Interviewer: How does a binder cover an exposed patch of leucine, isoleucine and aromatic side chains while accommodating the glutamates and lysines around it? That is the problem at this site on a response regulator from Bacteroidota.

The target sequence is: MSMDPKFRSMSELPKVLYVDDEEINLELLQLTFKNELQIYTAITAQEGLKILSNNQDIHVVITDLKMPDMDGLDFIKEVKSSYGDKDCVLLTAFLESEAILEGFSKELIFRYLMKPWNKDELYSTILEAYNH

The starting minibinder, 89 residues long, is: SERARRIAELRAALAQQESSYDLIVDFSRDPDVELQAVERLVLLLMGGASEAIAASDGVHAELHRRFQQVYGKADALLGEVREMIRRQQ

Computed backbone of the complex, before any changes:
């Protein structure tokens, strides 16, 4: 077991919600972090909101930017409006201009990261958000 | 432009698929992983690559070829994973 030594059991691992409209992305992140995080997944923003309403001890929310219906920015706005204490991480593809991303409020988005994500970078970001 | 935006989206999709392939290969070599989960991931990657092959056809020849390469590698990996599953039974 390669669990981070500051956590004494699986139940103490940070709880994270990941929202992405592509099933492969949800499954890859779950498998990558199965021993480091307690991951909740949602295929839609609406499902993500329902998970948060039922699991208010989830502090860190990760979302893909491009999703049908409610995109990641709109989702983060709804999360922050309803749960101001959640830290939100936005995952974005390289096609997004830096100027657009720099226009996002720092109060709204804890961090944005480029896809494809790196395990060490994403984990470090999650822990920073978790300890914020 | 619209064409430049479509090409940028295809490039991002390719980068993601190549990264996903590498992760799935690593999982296929992990003795603690459930191989049926790996098989499912390979099938999902092949589906996405197939869609990207269609989306790039007639739009950008190099990207079209690279998506075909992703599909081909994933297909070969699928065969390997299925053989590993058979050997466990």
């Amino acid at each position: 077991m390669s669990m981070d030594p500051k956590f004494r059991s699986m139940s103490e691992l940070p709880k994270v919600l990941y929202v992405d409209d592509e099933e492969i992305n949800l499954e890859l992140l779950q498998l990558t972090f199965k021993n480091e995080l307690q991951i909740y997944t949602a295929i839609t923003a609406q499902e993500g909101l329902k998970i948060l309403s039922n699991n208010q001890d989830i502090h860190v929310v990760i979302t893909d930017l491009k999703m049908p219906d409610m995109d990641g920015l709109d989702f983060i706005k709804e999360v922050k409006s309803s749960y101001g204490d959640k830290d939100c991480v936005l995952l974005t593809a390289f096609l997004e201009s830096e100027a657009i991303l720099e226009g996002f409020s720092k109060e709204l988005i804890f961090r944005y990261l480029m896809k494809p994500w790196n395990k060490d970078e994403l984990y470090s970001t999650i822990l920073e958000a978790y300890n914020h | 432009s619209e064409r430049a935006r479509r090409i940028a989206e295809l490039r991002a999709a390719l980068a993601q698929q190549e990264s996903s392939y590498d992760l799935i290969v690593d999982f296929s070599r992990d003795p603690d992983v459930e191989l049926q989960a790996v098989e499912r991931l390979v099938l999902l990657l092949m589906g996405g690559a197939s869609e990207a092959i269609a989306a790039s056809d007639g739009v950008h020849a190099e990207l079209h070829r690279r998506f075909q390469q992703v599909y081909g590698k994933a297909d070969a990996l699928l065969g390997e994973v299925r053989e590993m599953i058979r050997r466990q039974q």

Designer: Every structure and binding outcome here is computed, and none is measured. The binder starts with two helices and their connecting loop against the site. Its Phe27, Val33, Leu41, Leu44 and Leu45 cover the target helix bearing Ile24, Leu28 and Leu31, while its Ala15 and Ser19 meet target Pro116. Salt bridges join binder Arg40 to target Glu23 and Glu27, and binder Glu9 to target Lys66.

Interviewer: Does predicted binding get worse or better with the binder mutation F27W?

Designer: Worse, most likely. In the first helix, Phe27 rests against target Leu31 and Thr32. Tryptophan keeps both and also reaches Leu28, so the contacts alone don't explain the decline. The starting sequence remains the working design.

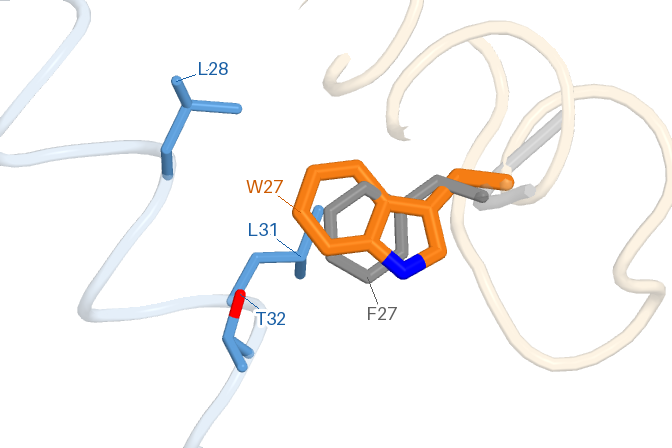
F27W beside target Leu28, Leu31 and Thr32, with the old side chain gray, the new one orange and target residues blue. Only one of the repeated predictions is pictured each time, with dashes for its possible hydrogen bonds; the description keeps to bonds found in a majority of the models.

Interviewer: Would A37Q be considered an affinity-maturing change?

Designer: Yes, it is predicted to mature affinity. Ala37, in the second helix, has no consistent target contact, whereas glutamine is long enough to reach target Leu31. Elsewhere, binder Leu23 now meets target Leu28, and binder Asp30 forms a salt bridge with target Lys34. A37Q joins the working design.

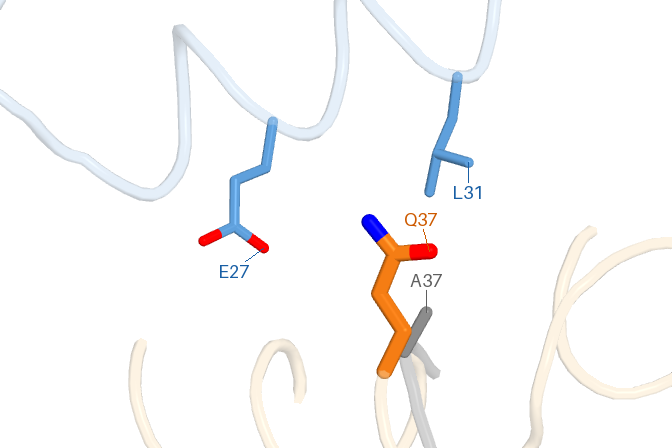
A37Q beside target Glu27 and Leu31.

Interviewer: Is L44I affinity-enhancing, affinity-reducing or neutral?

Designer: Neutral, as modelled. Leu44, in the second helix, lies against target Glu23 and Ile24, and isoleucine keeps only Ile24. Other contacts shift, including a new hydrogen bond from binder Gln37 to target Glu27, which may compensate. Leucine stays.

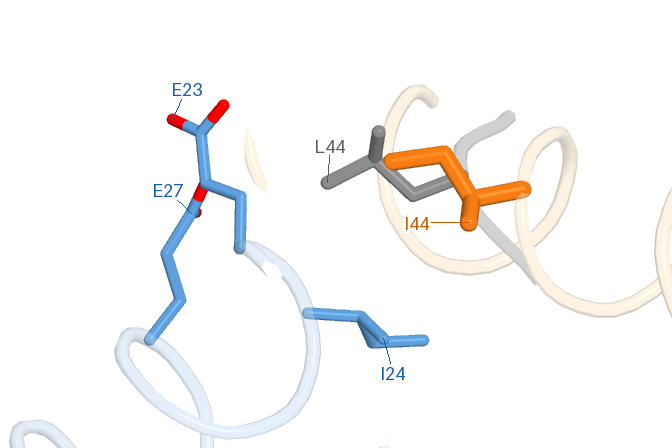
L44I with target Glu23, Ile24 and Glu27.

Interviewer: Is L41F likely to harm binding?

Designer: Yes, the predicted harm is large. Leu41, in the second helix, sits against target Glu27 and Leu28. Phenylalanine adds Leu31, but binder Gln37 loses its own contact with that residue, and binder Asp30 loses its salt bridge. The ring may be crowding out its neighbour, so it isn't kept.

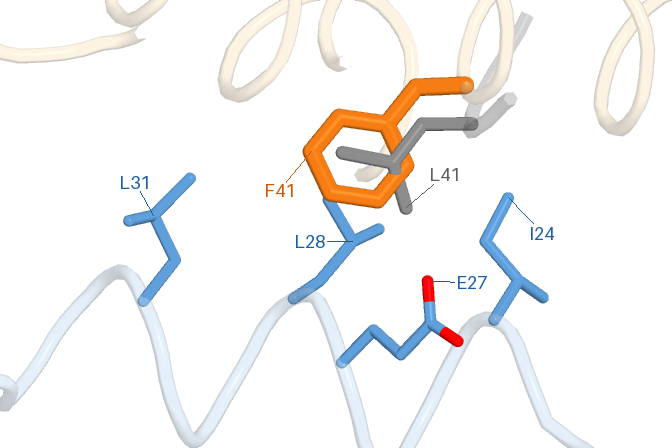
L41F among target Ile24, Glu27, Leu28 and Leu31.

Interviewer: With L23F, does binding get better or worse?

Designer: Far worse, by prediction. Leu23, in the first helix, touches target Leu28, and with phenylalanine the binder has no reliable placement on the target. Both side chains are hydrophobic, so I suspect the ring's size or shape.

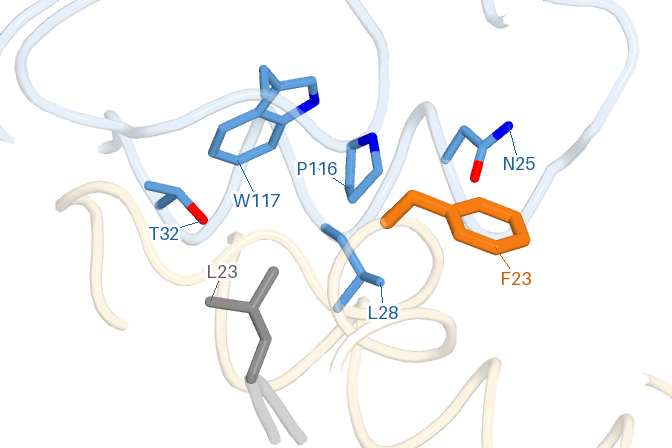
L23F laid onto the earlier design's pose, near target Leu28, Pro116 and Trp117.

Interviewer: Would E9Y mature affinity?

Designer: No, it sharply erodes predicted affinity. Glu9, in the first helix, pairs with target Lys66 and leans on Phe94. With tyrosine, the arrangement of the complex becomes uncertain. The mutation removes a charge and adds a bulky ring, and this step cannot separate those effects.

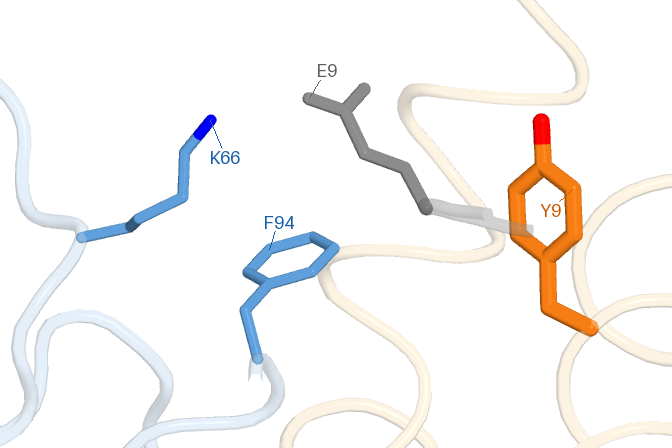
E9Y overlaid on the earlier design's pose, with target Lys66 and Phe94.

Interviewer: How would you classify R40L?

Designer: Strongly affinity-reducing in the predictions. From the second helix, Arg40 forms salt bridges with target Glu23 and Glu27. Leucine offers those carboxylates neither a positive charge nor side-chain hydrogen bonds, which plausibly explains why no dependable binding mode emerges.

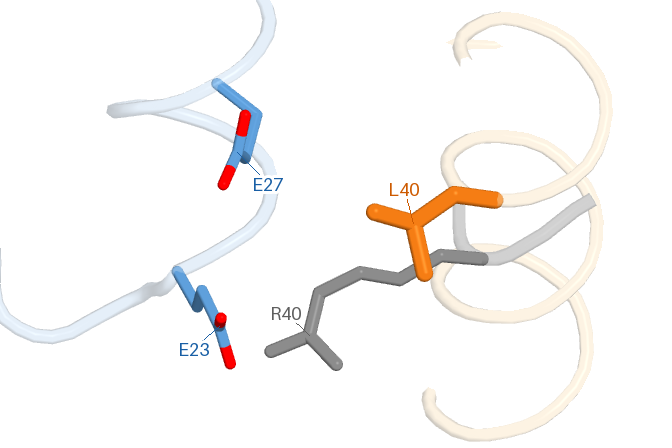
R40L beside target Glu23 and Glu27.

Interviewer: Is Q16S likely to be harmful?

Designer: No, it is expected to be neutral. Gln16, in the first helix, only grazes target Asn25, Lys115 and Pro116. Serine, shorter but still polar, keeps a faint contact with Asn25, and binder Leu23 picks up target Trp117. The working design retains glutamine.

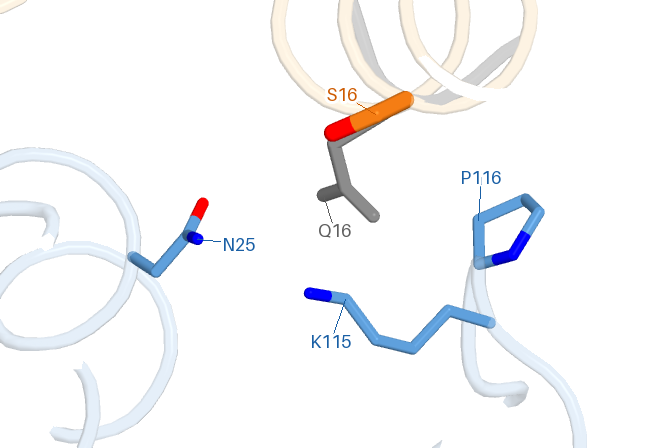
Q16S with target Asn25, Lys115 and Pro116.

Interviewer: Does I24E, at the binder's own Ile24, make binding worse or better?

Designer: Much worse, according to the prediction. This first-helix residue just brushes target Ile24 and Leu28, yet the glutamate variant cannot be placed with confidence. A charge may be costly so near a hydrophobic surface, or the isoleucine may support the binder's fold.

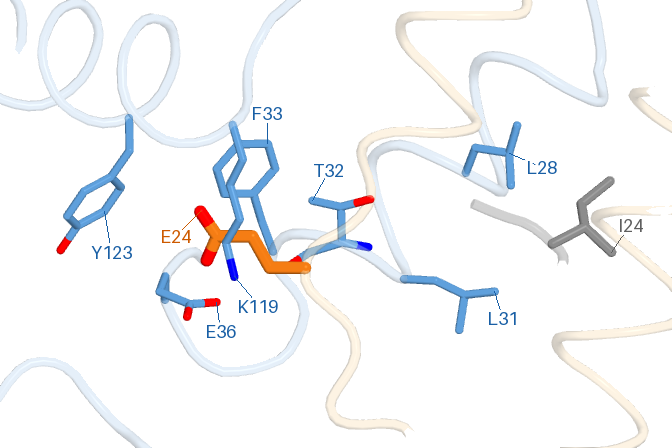
I24E laid onto the earlier design's pose, with target residues including Leu28, Leu31 and Thr32.

Interviewer: Would Q16A count as affinity-maturing?

Designer: No, computed affinity falls steeply. Alanine loses glutamine's light contacts with target Asn25, Lys115 and Pro116. Farther away, binder Phe27 parts from target Thr32, and binder Val33 from target Leu31. Since serine is tolerated, a polar group may matter more here than length.

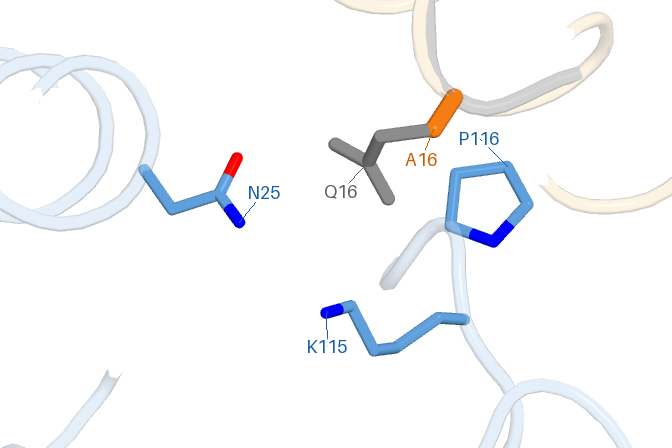
Q16A with target Asn25, Lys115 and Pro116.

Interviewer: Where does S19P fall: enhancing, reducing or neutral?

Designer: It greatly reduces modelled affinity. Ser19 nestles against target Pro116, and the proline variant has no trustworthy docked position. Proline lacks the backbone hydrogen-bond donor that a helix uses, so it probably distorts the first helix.

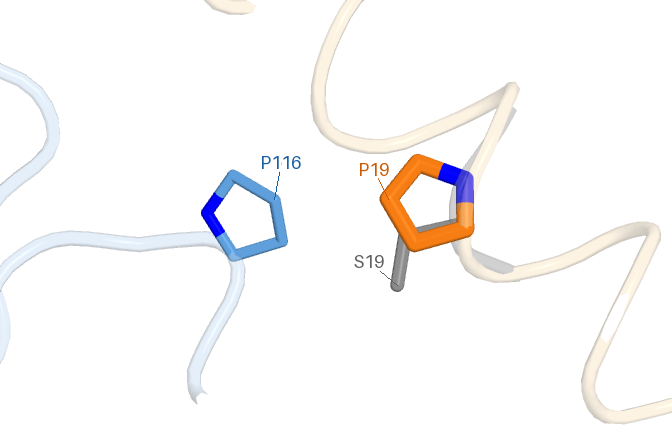
S19P overlaid on the earlier design's pose, beside target Pro116.

Interviewer: Should we expect D32W to hurt binding?

Designer: No, the prediction is neutral. Aspartate and tryptophan alike only skim target Lys34 from the binder's loop, suggesting that the ring finds little to bury. A distant contact appears between binder Ala8 and target Leu95, without net benefit. Asp32 stays.

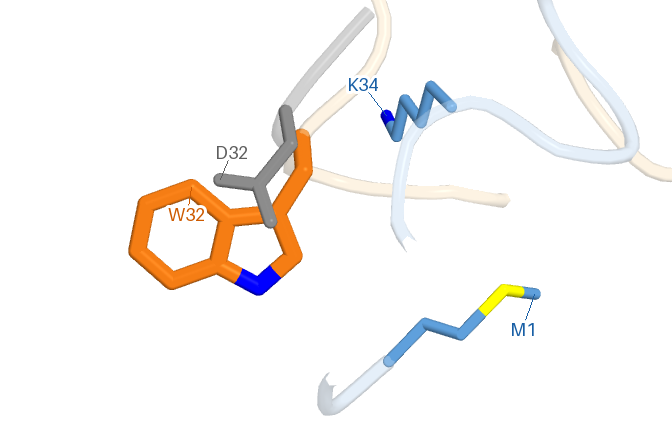
D32W with target Met1 and Lys34.

Interviewer: Is binding better or worse with E9K?

Designer: Most likely neither, as computed. Lysine gives up the salt bridge to target Lys66 but still lies against Phe94, while binder Ala12 gains target Ala93. The negative charge thus seems dispensable, and tyrosine's trouble is more plausibly its rigid bulk. Glu9 is retained.

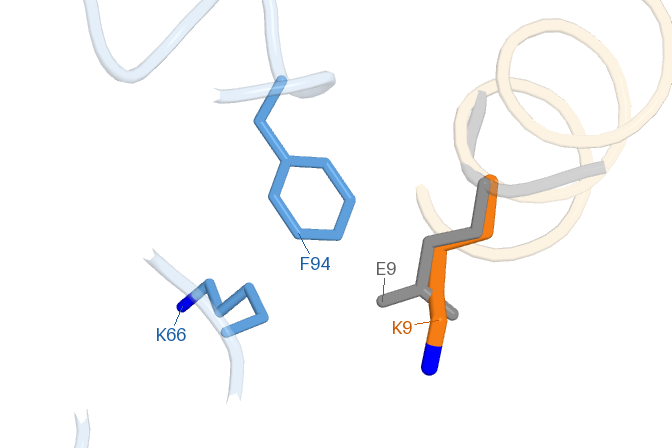
E9K beside target Lys66 and Phe94.

Interviewer: Is A49T an affinity-maturing mutation?

Designer: Yes, predicted affinity improves. Neither alanine nor threonine at this second-helix position makes a lasting target contact, so the contacts leave the gain unexplained. The working design now carries A49T along with A37Q.

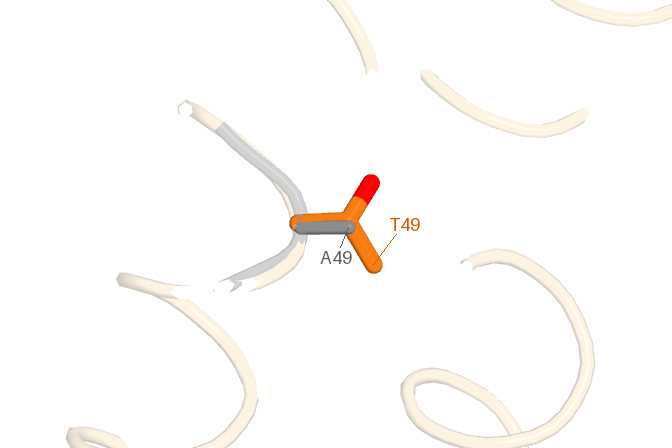
A49T, with no target residue close enough to be drawn.

Interviewer: Which class does Q37E belong in?

Designer: Neutral for predicted affinity. Glutamate touches target Leu31 more lightly than glutamine does, and binder Val33 loses its contact with that leucine. Similar size and polarity may make glutamate an adequate substitute, but Gln37 stays.

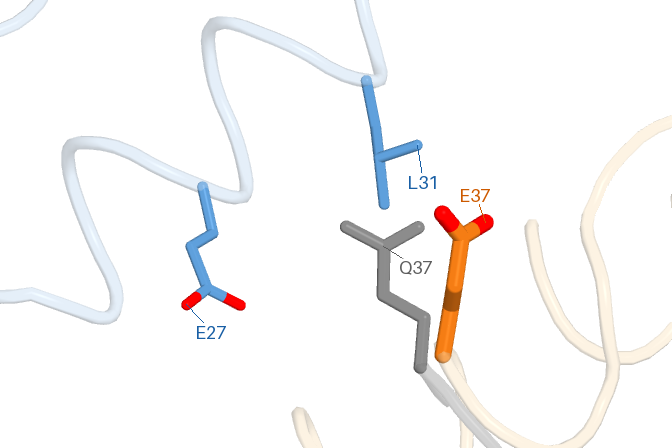
Q37E beside target Glu27 and Leu31.

Interviewer: Is Q37A likely to damage binding?

Designer: Yes, the expected damage is large. Returning to alanine removes the contact with target Leu31 and the salt bridge between binder Asp30 and target Lys34. A new backbone hydrogen bond between binder Asp32 and that lysine apparently cannot compensate. Position 37 still matters with Thr49 present.

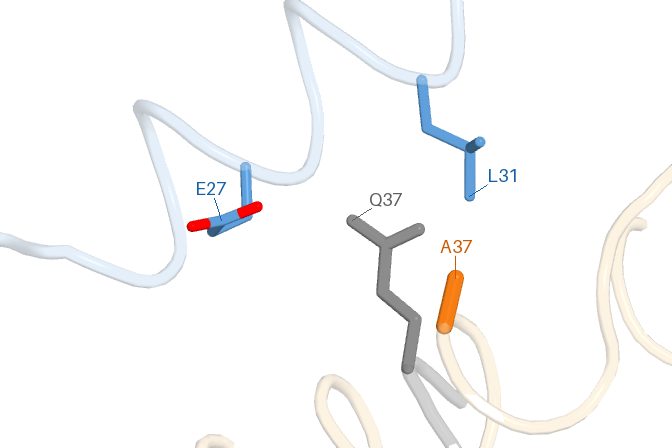
Q37A beside target Glu27 and Leu31.

Interviewer: Does Q37M leave binding worse or better?

Designer: Far worse, as modelled. Where glutamine rests on target Leu31, methionine leaves the whole binding geometry in doubt. Their lengths are similar, so I infer that the polar tip matters, even next to a leucine.

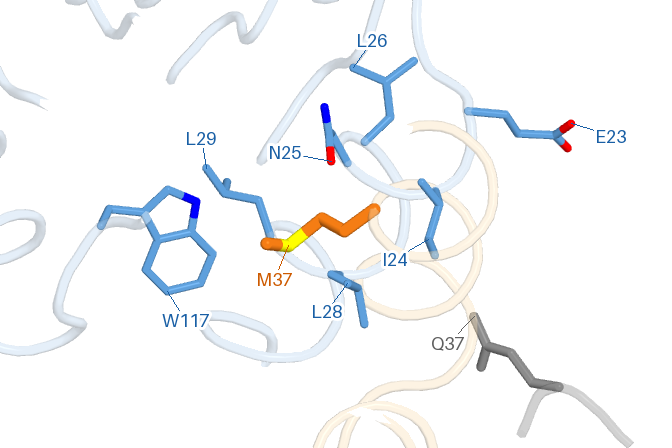
Q37M laid onto the earlier design's pose, with target residues including Ile24, Leu28 and Trp117.

Interviewer: Would Q37R qualify as affinity maturation?

Designer: No, it severely erodes computed affinity. No convincing complex emerges, so nothing can be said to replace glutamine's contact with target Leu31. Arginine is polar, but its extra length or positive charge may be unsuitable where glutamine and glutamate fit.

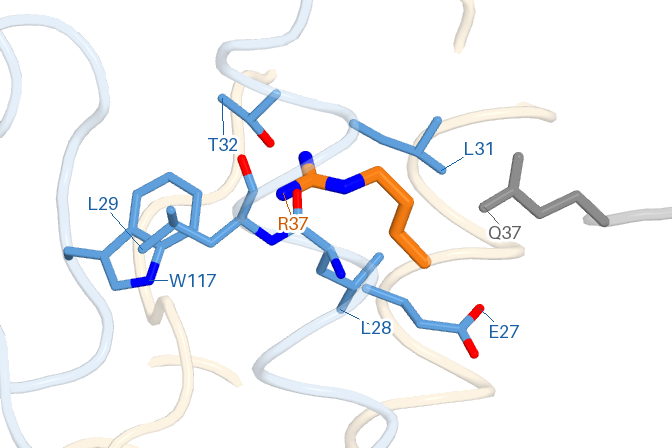
Q37R overlaid on the earlier design's pose, with target residues including Glu27, Leu28 and Leu31.

Interviewer: Which design is best overall?

Designer: The one carrying A37Q and A49T. Its predicted binding is far better than the starting design's, and its interface is modelled with confidence.

Its sequence is: SERARRIAELRAALAQQESSYDLIVDFSRDPDVELQQVERLVLLLMGGTSEAIAASDGVHAELHRRFQQVYGKADALLGEVREMIRRQQ

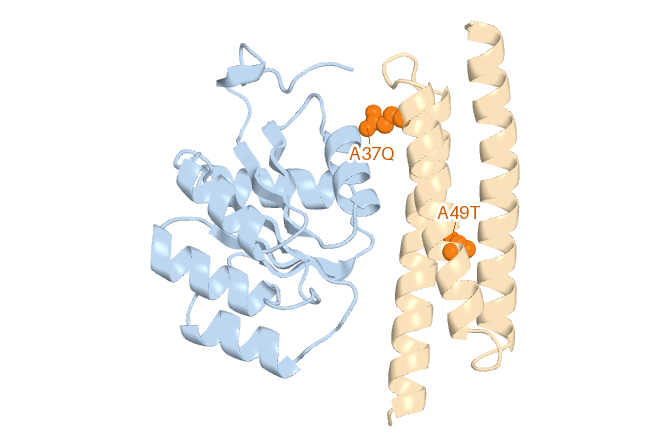
The final complex, with the target pale blue, the binder pale orange and the side chains from A37Q and A49T as orange spheres.

Interviewer: What does this target want from a binder?

Designer: The predictions favor closely fitted hydrophobic side chains over target Ile24, Leu28, Leu31 and Trp117, supplied by binder Leu23, Phe27, Val33, Leu41, Leu44 and Leu45. Isoleucine also serves at 44. Around that patch, they favor binder Arg40 opposite target Glu23 and Glu27, and the best design also pairs binder Asp30 with target Lys34.

Binder position 37 does best with a medium-length polar side chain, glutamine or glutamate. Position 16 appears to need polarity, and position 9 accepts a flexible chain of either charge against target Phe94. Threonine is favored at 49, for no evident reason at the interface.

The predictions argue against added aromatic bulk at binder positions 9, 23, 27 and 41, proline at 19, glutamate at 24 and leucine at 40. They also disfavor alanine at 16, and alanine, methionine or arginine at 37.